Side-chain edits in a nanobody against a YCII-related protein

The target is a YCII-related domain-containing protein from Actinomycetes, possibly one domain of a longer chain. The site combines a helix, neighbouring strands and loops, and presents aromatic and aliphatic side chains alongside a few polar ones.

Target sequence: MTDYVFSFRVPADYAPNAETPAEWQAWFGELGPALVNIGHAVTEHAVLGEIGGAGSRFVAYSIVAAEDLDAALALAKDCPVLRVGGGVEVGPVMAVAGS

Starting nanobody: QVQLVESGGGLVQAGGSLRLSCAASGIWDNVLDLGWYRQAPGKERELVAGIFGFFGEKYYADSVKGRFTISRDNAKNTVYLQMNSLKPEDTAVYYCAAQPFNDKGQFYWGQGTQVTVSS

The predicted pose of the binder on its target:
């Protein structure tokens, strides 16, 4: 079991609607115990340098436990952002020593 | 224990402004959605504005877009609705609502605050 960062991006002109909270609650419910940390929204978005994916913006992240990268991607495939032209970047995290 | 307490309602002339406040307790750090709804006599409750808390993104009913602004103050656990250019058809009881992440998917509602816009 390894923790993965799921970084969510949406099209630049995306806005949620009254149905969006229910879609995300359902997907988080499907993740169940694998959802280690629901994460945080970002309050602003700016880009320095080239990051690919023209017209998209980073909006939030979550931490999700999976056996390996393929398992993490399988968990990500039903993410609501994929249905609105967005994407999910997935990568394993390494523990960083704290103070 | 979830509590939502609205304030700031009142009587105002058409073209005027009001700012509604909703103080939240028990759910602030776990909320998926925060919003304002309204209900006029004999009508169904309708969305006015919301913040999808997971993205921090705001959304509005078409009837208020450009006139109303929703915002939140995390330090005060409060959500606001700034209502400008008010019209008589904005007259309603305004309710604060929150949907925390939980197994039941329940919405929590405040008691409501009356807004009356005179012509």
């Amino acid at each position: 079991m390894t923790d993965y960062v799921f970084s969510f991006r949406v099209p630049a002109d995306y806005a949620p609607n009254a149905e969006t909270p229910a879609e995300w609650q359902a997907w988080f419910g499907e993740l169940g115990p694998a959802l280690v940390n629901i994460g945080h929204a970002v309050t602003e978005h700016a880009v320095l340098g080239e990051i690919g994916g023209a017209g998209s913006r980073f909006v939030a992240y979550s931490i999700v436990a999976a056996e390996d990268l393929d398992a993490a991607l399988a968990l990500a495939k039903d993410c609501p952002v994929l249905r609105v032209g967005g994407g999910v970047e997935v990568g394993p995290v390494m523990a960083v020593a704290g103070s | 224990q979830v509590q939502l307490v609205e304030s700031g309602g009142g009587l105002v002339q058409a073209g005027g402004s009001l700012r509604l406040s909703c103080a939240a307790s028990g759910i602030w750090d776990n909320v998926l959605d925060l919003g304002w709804y309204r209900q006029a006599p004999g009508k169904e409750r309708e969305l006015v504005a919301g913040i999808f808390g997971f993205f921090g993104e705001k959304y509005y009913a078409d009837s208020v877009k450009g006139r109303f602004t929703i915002s939140r103050d995390n330090a005060k656990n409060t959500v606001y609705l700034q209502m400008n250019s008010l019209k008589p058809e904005d007259t309603a009881v305004y309710y604060c609502a929150a949907q925390p992440f939980n197994d039941k998917g329940q919405f929590y509602w405040g008691q409501g605050t009356q807004v009356t816009v005179s012509s």

All structures and binding outcomes here come from computation, and none has been measured. Residues are numbered sequentially along each chain, without an antibody numbering scheme. Every edit is made in the binder, and each mutant is built from and compared with the incumbent, the best design so far, initially the starting nanobody.

Mutant 1. The edits are Phe52 to Asp and Phe55 to Leu in CDR2, with Asn102 to Gly in CDR3. Both phenylalanines touch target Trp24 and nearby residues, while Asn102 makes a backbone hydrogen bond with target Gln25. Predicted binding is weaker. No reliable pose emerges; placing a charge against nonpolar surface may be costly, but the edits cannot be separated.

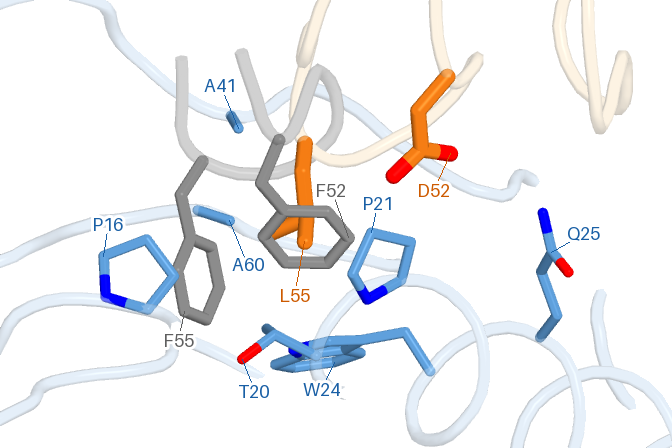
Phe52 to Asp and Phe55 to Leu near target Pro21, Trp24 and Ala60, with old side chains gray, new ones orange and target residues blue. Each close-up shows one of several predicted models, with close polar atoms joined by dashes; some don't hold up in repeat predictions, and the text doesn't count them.

Mutant 2. Asp33 to Thr changes a CDR1 residue resting against target Pro21. The result is weaker predicted binding. The new contacts are uncertain, but the charge or unbranched shape of aspartate may matter.

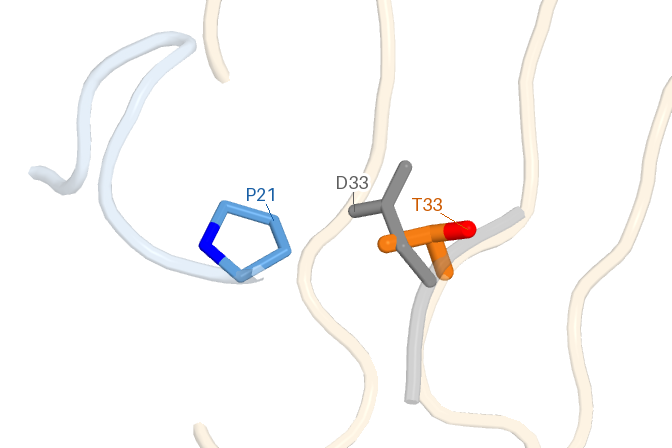
Asp33 to Thr beside target Pro21.

Mutant 3. Asp33 to Tyr offers the same target Pro21 an aromatic ring. Predicted binding is again weaker, and the binder cannot be placed reliably. Rings often stack well on proline, so this loss, together with that for threonine, suggests a preference for the short carboxylate.

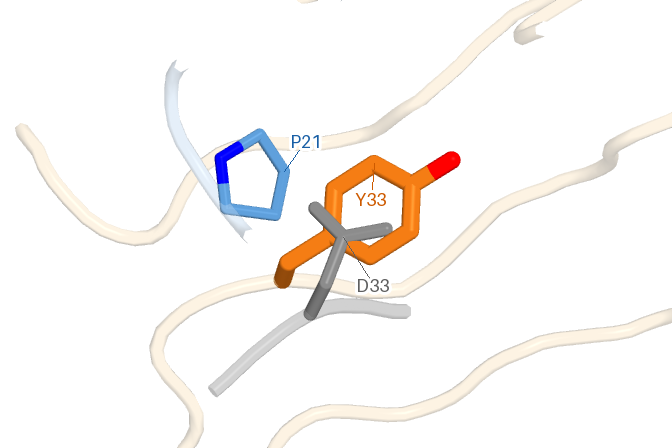
Asp33 to Tyr beside target Pro21.

Mutant 4. Phe52 to Arg replaces a ring lying against target Pro16, Thr20, Pro21 and Trp24. Predicted binding becomes much weaker. The pose is unresolved, but a flexible, charged side chain probably suits this largely nonpolar patch poorly.

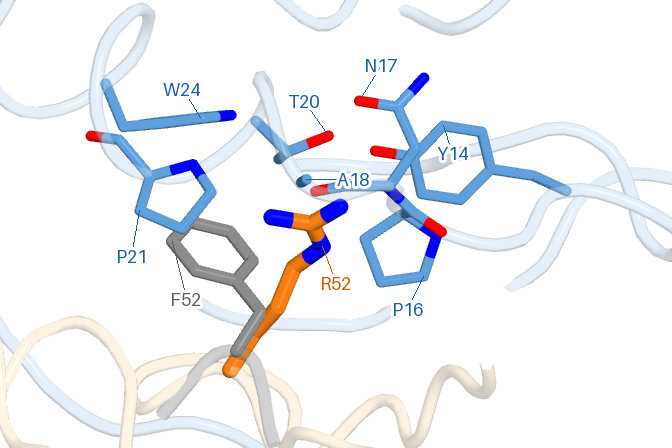
Phe52 to Arg, overlaid on the incumbent's pose, near target Pro16, Pro21 and Trp24.

Mutant 5. Tyr59 to Glu in CDR2 accompanies Phe101 to Tyr and Gly105 to His in CDR3. On the target, the tyrosine covers Pro16 through Ala18, the phenylalanine meets Phe28 and Ile38, and the glycine grazes Gln25. Predicted binding weakens. With no dependable pose, added polarity at the packing contacts is only a possible cause.

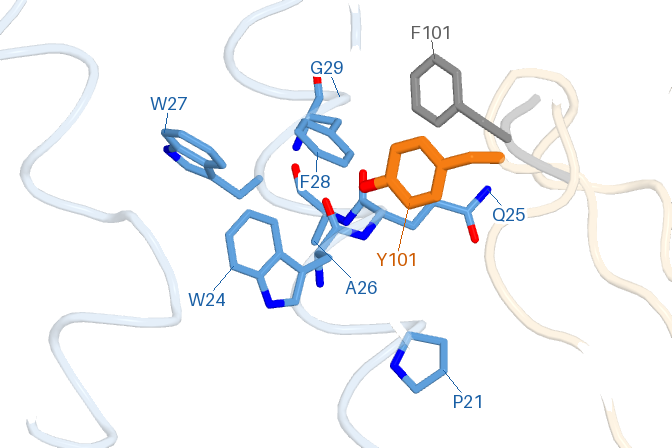
Phe101 to Tyr, overlaid on the incumbent's pose, near target Gln25 and Phe28.

Mutant 6. Leu32 to Val in CDR1 is paired with Phe55 to Leu. Leu32 contacts target Gln25 and Phe28; Phe55 contacts target Val10, Tyr14, Trp24, Val59 and Ala60. The pair gives weaker predicted binding and an uncertain pose. Valine may be too short to reach the helix, although its effect is not isolated.

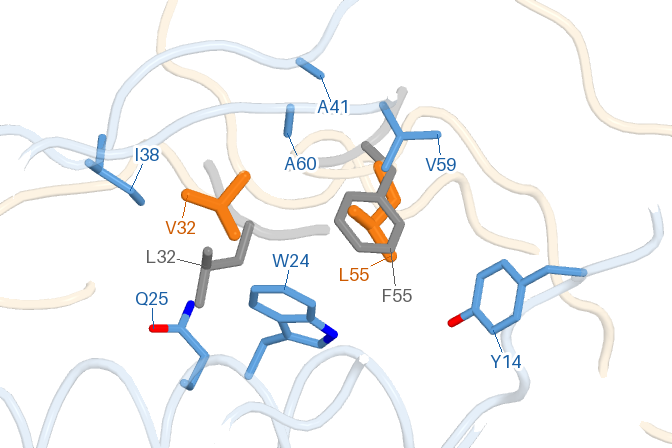
Leu32 to Val and Phe55 to Leu near target Tyr14, Trp24 and Gln25.

Mutant 7. Phe52 to Tyr adds a hydroxyl to the ring beside target Pro21 and Trp24. Predicted binding is much weaker. No new contacts can be assigned, but such sensitivity suggests a snug site that cannot accommodate the hydroxyl or satisfy its hydrogen bonding.

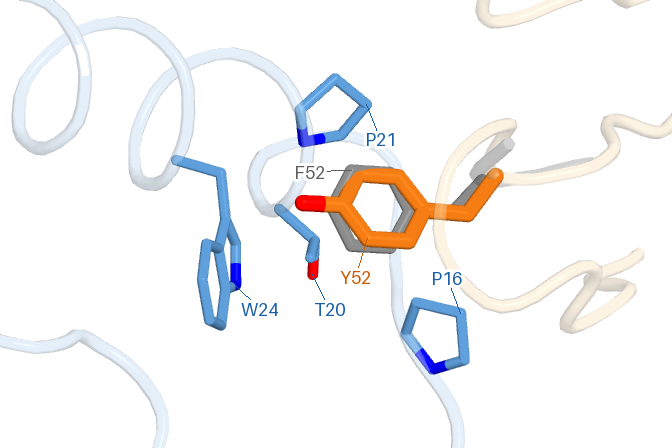
Phe52 to Tyr, overlaid on the incumbent's pose, near target Thr20, Pro21 and Trp24.

Mutant 8. This mutant combines Phe52 to Leu, Gln99 to Tyr and Gly105 to Ser. Phe52 sits against target Trp24; Gln99 in CDR3 hydrogen-bonds to target Gln25, which Gly105 brushes. Much weaker predicted binding follows, without a settled pose. Losing the flat ring or the amide's hydrogen bond could contribute.

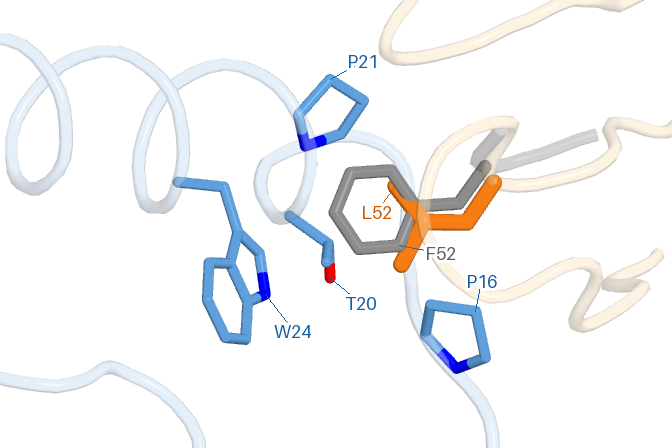
Phe52 to Leu near target Pro16, Thr20, Pro21 and Trp24.

Mutant 9. The edits are Phe54 to Tyr, Tyr59 to His and Gly105 to Val. Phe54 in CDR2 nestles among target Phe8, Trp24, Phe28, Ile38 and Ala60; Tyr59 covers the target's Pro16 loop, and Gly105 skims target Gln25. Predicted binding is far weaker. The geometry is unclear, though burying a hydroxyl in that hydrophobic pocket is one plausible penalty.

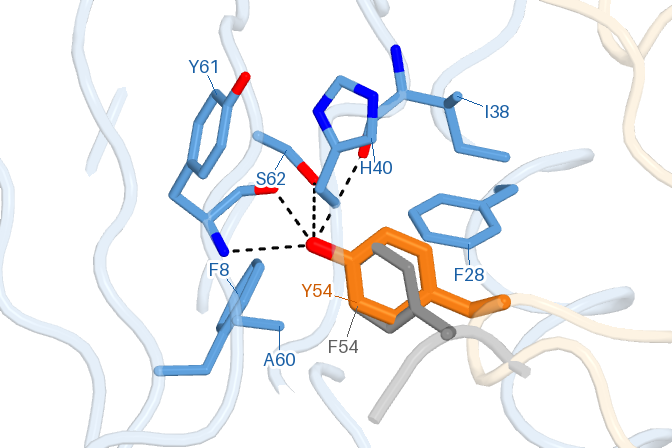
Phe54 to Tyr among target Phe8, Phe28, Ile38 and Ala60.

Mutant 10. Gly53 to Arg alters a CDR2 residue in marginal contact with target Ala41. Predicted binding weakens sharply, leaving no trustworthy pose. The loop may need glycine's small size or backbone freedom to position the flanking phenylalanines.

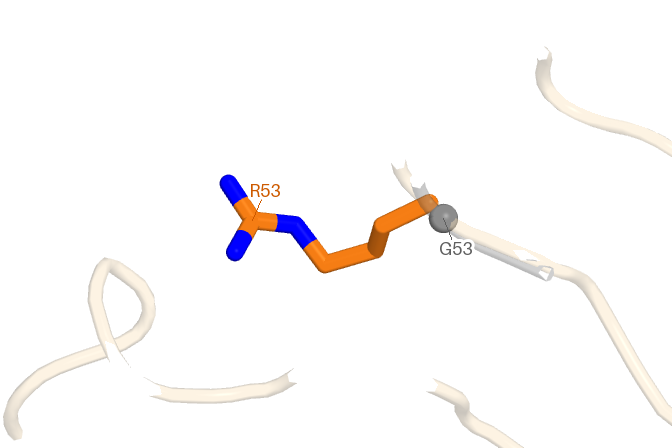
Gly53 to Arg, overlaid on the incumbent's pose, with no target residue near enough to draw.

Mutant 11. Phe55 to Met and Phe101 to Ile replace rings that touch the target around Tyr14 and Phe28, respectively. Binding is predicted to be weaker, and the new contacts are undetermined. Both replacements remain hydrophobic, so shape may matter at one or both positions.

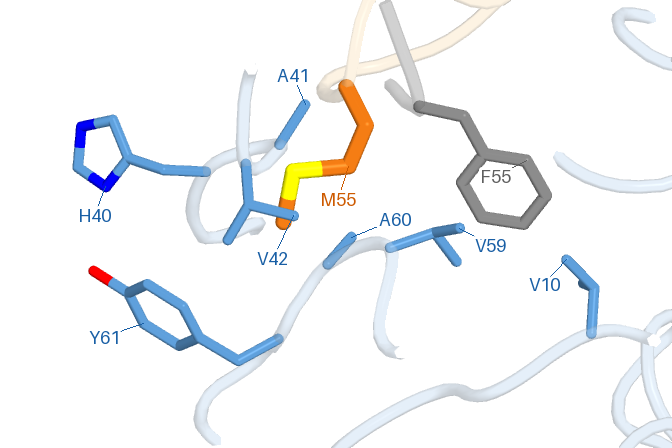
Phe55 to Met, overlaid on the incumbent's pose, near target Val10, Val59 and Ala60.

Mutant 12. CDR3 receives Pro100 to Thr, Phe101 to Met and Gly105 to Tyr. Pro100 and Gly105 lightly touch target Gln25, while Phe101 meets target Phe28 and Ile38. Predicted binding is much weaker. The complex is poorly defined; loss of proline's rigidity or phenylalanine's packing could be responsible.

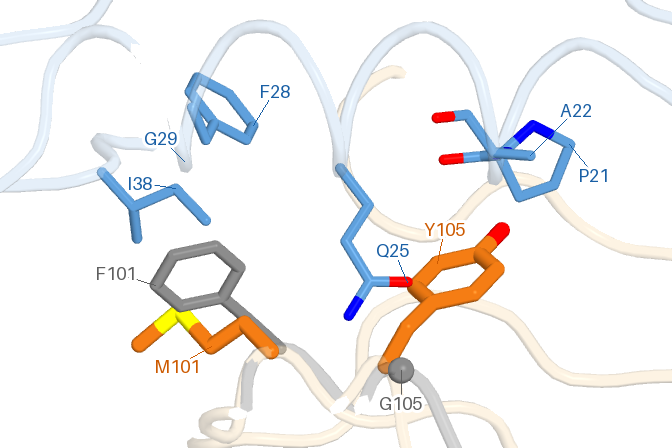
Phe101 to Met and Gly105 to Tyr, overlaid on the incumbent's pose, near target Gln25, Phe28 and Ile38.

Mutant 13. Leu32 to Phe enlarges the side chain facing target Gln25 and Phe28. Predicted binding is stronger, and this mutant replaces the starting design as the incumbent. The ring keeps both contacts and adds target Pro21, Trp24 and Ile38. It probably fills space along the helix that leucine leaves open, consistent with the loss in the mutant carrying valine here.

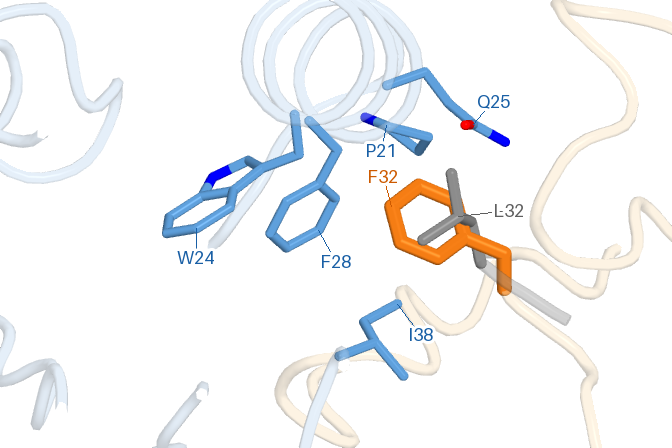
Leu32 to Phe among target Pro21, Trp24, Gln25, Phe28 and Ile38.

Mutant 14. Gly56 to Ala in CDR2 comes with Lys104 to Ile in CDR3. The glycine grazes target Ala41, and the lysine has no persistent partner. Predicted binding strengthens, so both edits carry forward. Ala56 now meets target Thr43, and Ile104 lies against target Gln25. Extra nonpolar packing is a likely reason, though either edit could supply the gain.

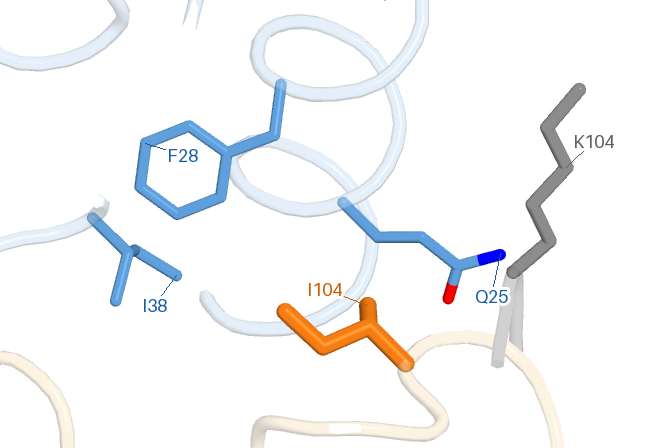
Lys104 to Ile near target Gln25, Phe28 and Ile38, with the old binder overlaid on the new pose.

Mutant 15. The edits are Phe55 to Leu, Lys58 to Phe and Gly105 to Tyr. Phe55 occupies the patch around target Tyr14, while Lys58 and Gly105 just reach target Pro16 and Gln25, respectively. Predicted binding is stronger, and all three join the incumbent. Leu55 retains target Tyr14, Trp24 and Val59, and Phe58 stays peripheral. Tyr105 rests on target Gln25 and hydrogen-bonds to the backbone of that residue and Gly29. Elsewhere, Phe32 trades target Pro21 and Trp24 for renewed contact with Ile38, Phe52 loses target Pro16, Tyr59 gains target Pro21, and Gln99 regains its hydrogen bond to target Gln25. The tyrosine's new bonds may help, but Tyr105 and Leu55 also occur in mutants with weaker predicted binding, so context appears to matter.

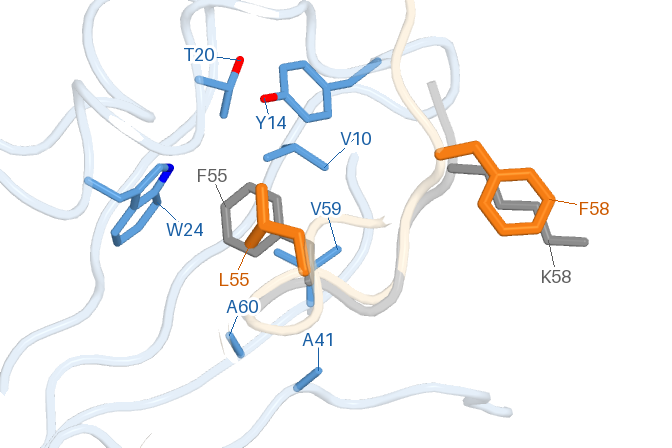
Phe55 to Leu and Lys58 to Phe, with target Tyr14, Trp24 and Val59.

Mutant 16. Phe32 to Val, Phe52 to Glu and Glu57 to Asp are combined. Phe32 contacts target Phe28 and Ile38; Phe52 contacts target Thr20, Pro21 and Trp24; Glu57 touches target Pro16 and forms a salt bridge with target Arg57. Predicted binding is much weaker, with no reliable placement. Lost aromatic packing, a buried charge or the shorter acid could each contribute.

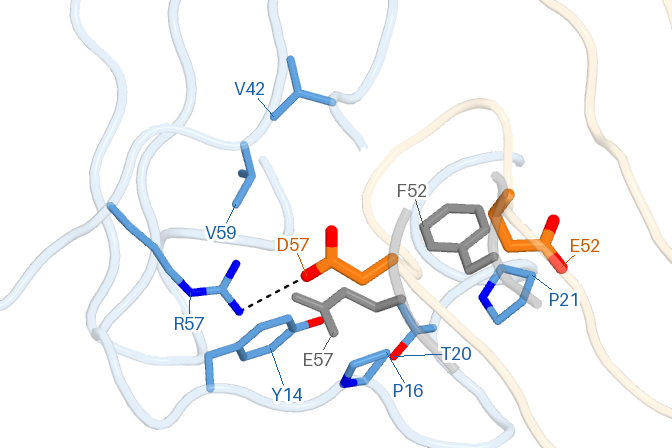
Phe52 to Glu and Glu57 to Asp near target Pro16, Pro21 and Arg57.

Mutant 17. Tyr59 to Phe removes the hydroxyl from a ring touching target Pro16, Asn17, Ala18 and Pro21. Predicted binding is far weaker. The ring keeps all these contacts, while binder Gln99 loses its hydrogen bond to target Gln25. The hydroxyl seems important, but the local contacts do not explain why.

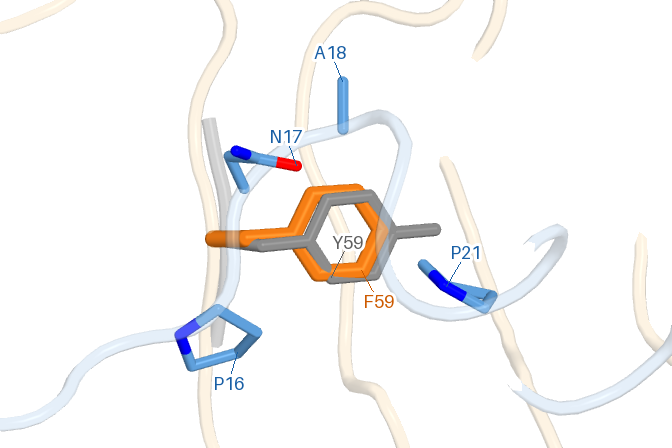
Tyr59 to Phe against target Pro16, Asn17, Ala18 and Pro21.

Mutant 18. Gln106 to Tyr changes a CDR3 residue with no consistent target contact. Predicted binding is essentially unchanged, and the incumbent keeps glutamine. Tyrosine finds no steady partner either, which probably explains the neutral result.

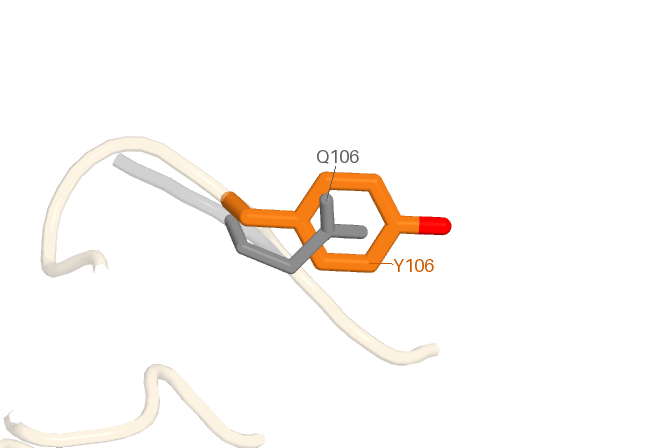
Gln106 to Tyr, with no target residue near enough to draw.

Mutant 19. Tyr59 to Asn and Phe101 to Ile replace rings touching the target's Pro16 loop and Ile38, respectively. Much weaker predicted binding results. The pose is uncertain, but asparagine may cover too little of the loop, and isoleucine may add to the loss.

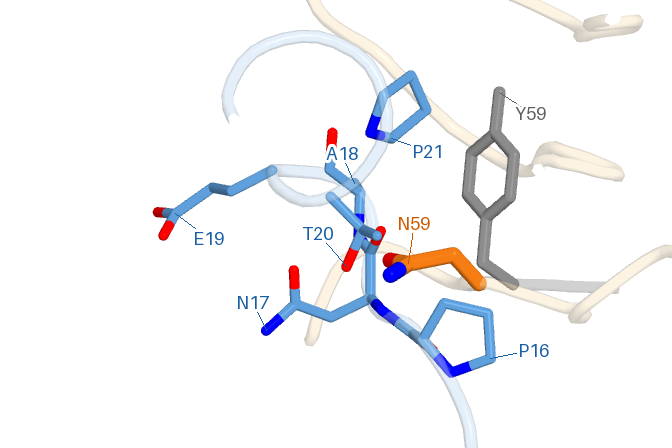
Tyr59 to Asn, overlaid on the incumbent's pose, near target Pro16, Asn17 and Ala18.

The best design is mutant 15, carrying Leu32 to Phe, Phe55 to Leu, Gly56 to Ala, Lys58 to Phe, Lys104 to Ile and Gly105 to Tyr. Its interface is confidently modelled, and its predicted binding is much stronger than that of the start.

Final sequence: QVQLVESGGGLVQAGGSLRLSCAASGIWDNVFDLGWYRQAPGKERELVAGIFGFLAEFYYADSVKGRFTISRDNAKNTVYLQMNSLKPEDTAVYYCAAQPFNDIYQFYWGQGTQVTVSS

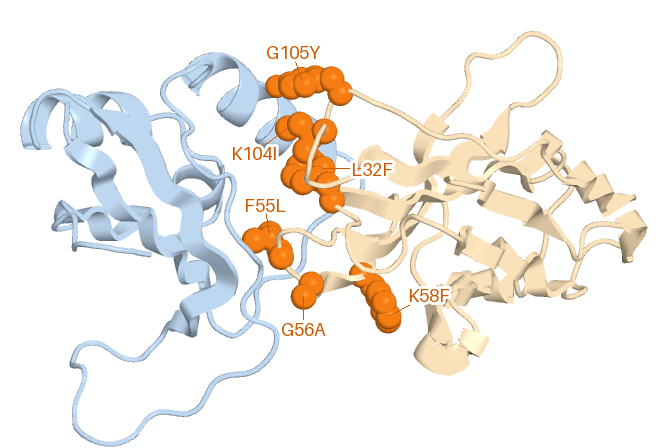
The final complex, with the target pale blue, the binder pale orange and side chains that differ from the start as orange spheres.

Against this target, the predictions favor a hydrophobic core of phenylalanines at binder positions 32, 52 and 54, together covering target Pro21, Trp24, Phe28 and Ile38. Single edits support Phe32 and Phe52, as well as the short acid Asp33, the flexible Gly53 and Tyr59 with its hydroxyl.

Around that core, the favored binder has nonpolar side chains at 55, 56, 101 and 104, Glu57 paired with target Arg57, and Gln99 and Tyr105 hydrogen-bonding to the target helix at Gln25. Support for these comes only from modelled contacts and combined edits. The predictions disfavor charge or a hydroxyl at binder position 52, arginine at 53, threonine or tyrosine at 33, and replacing Tyr59. Less certainly, they also disfavor valine at 32, tyrosine at 54 and replacing Phe101.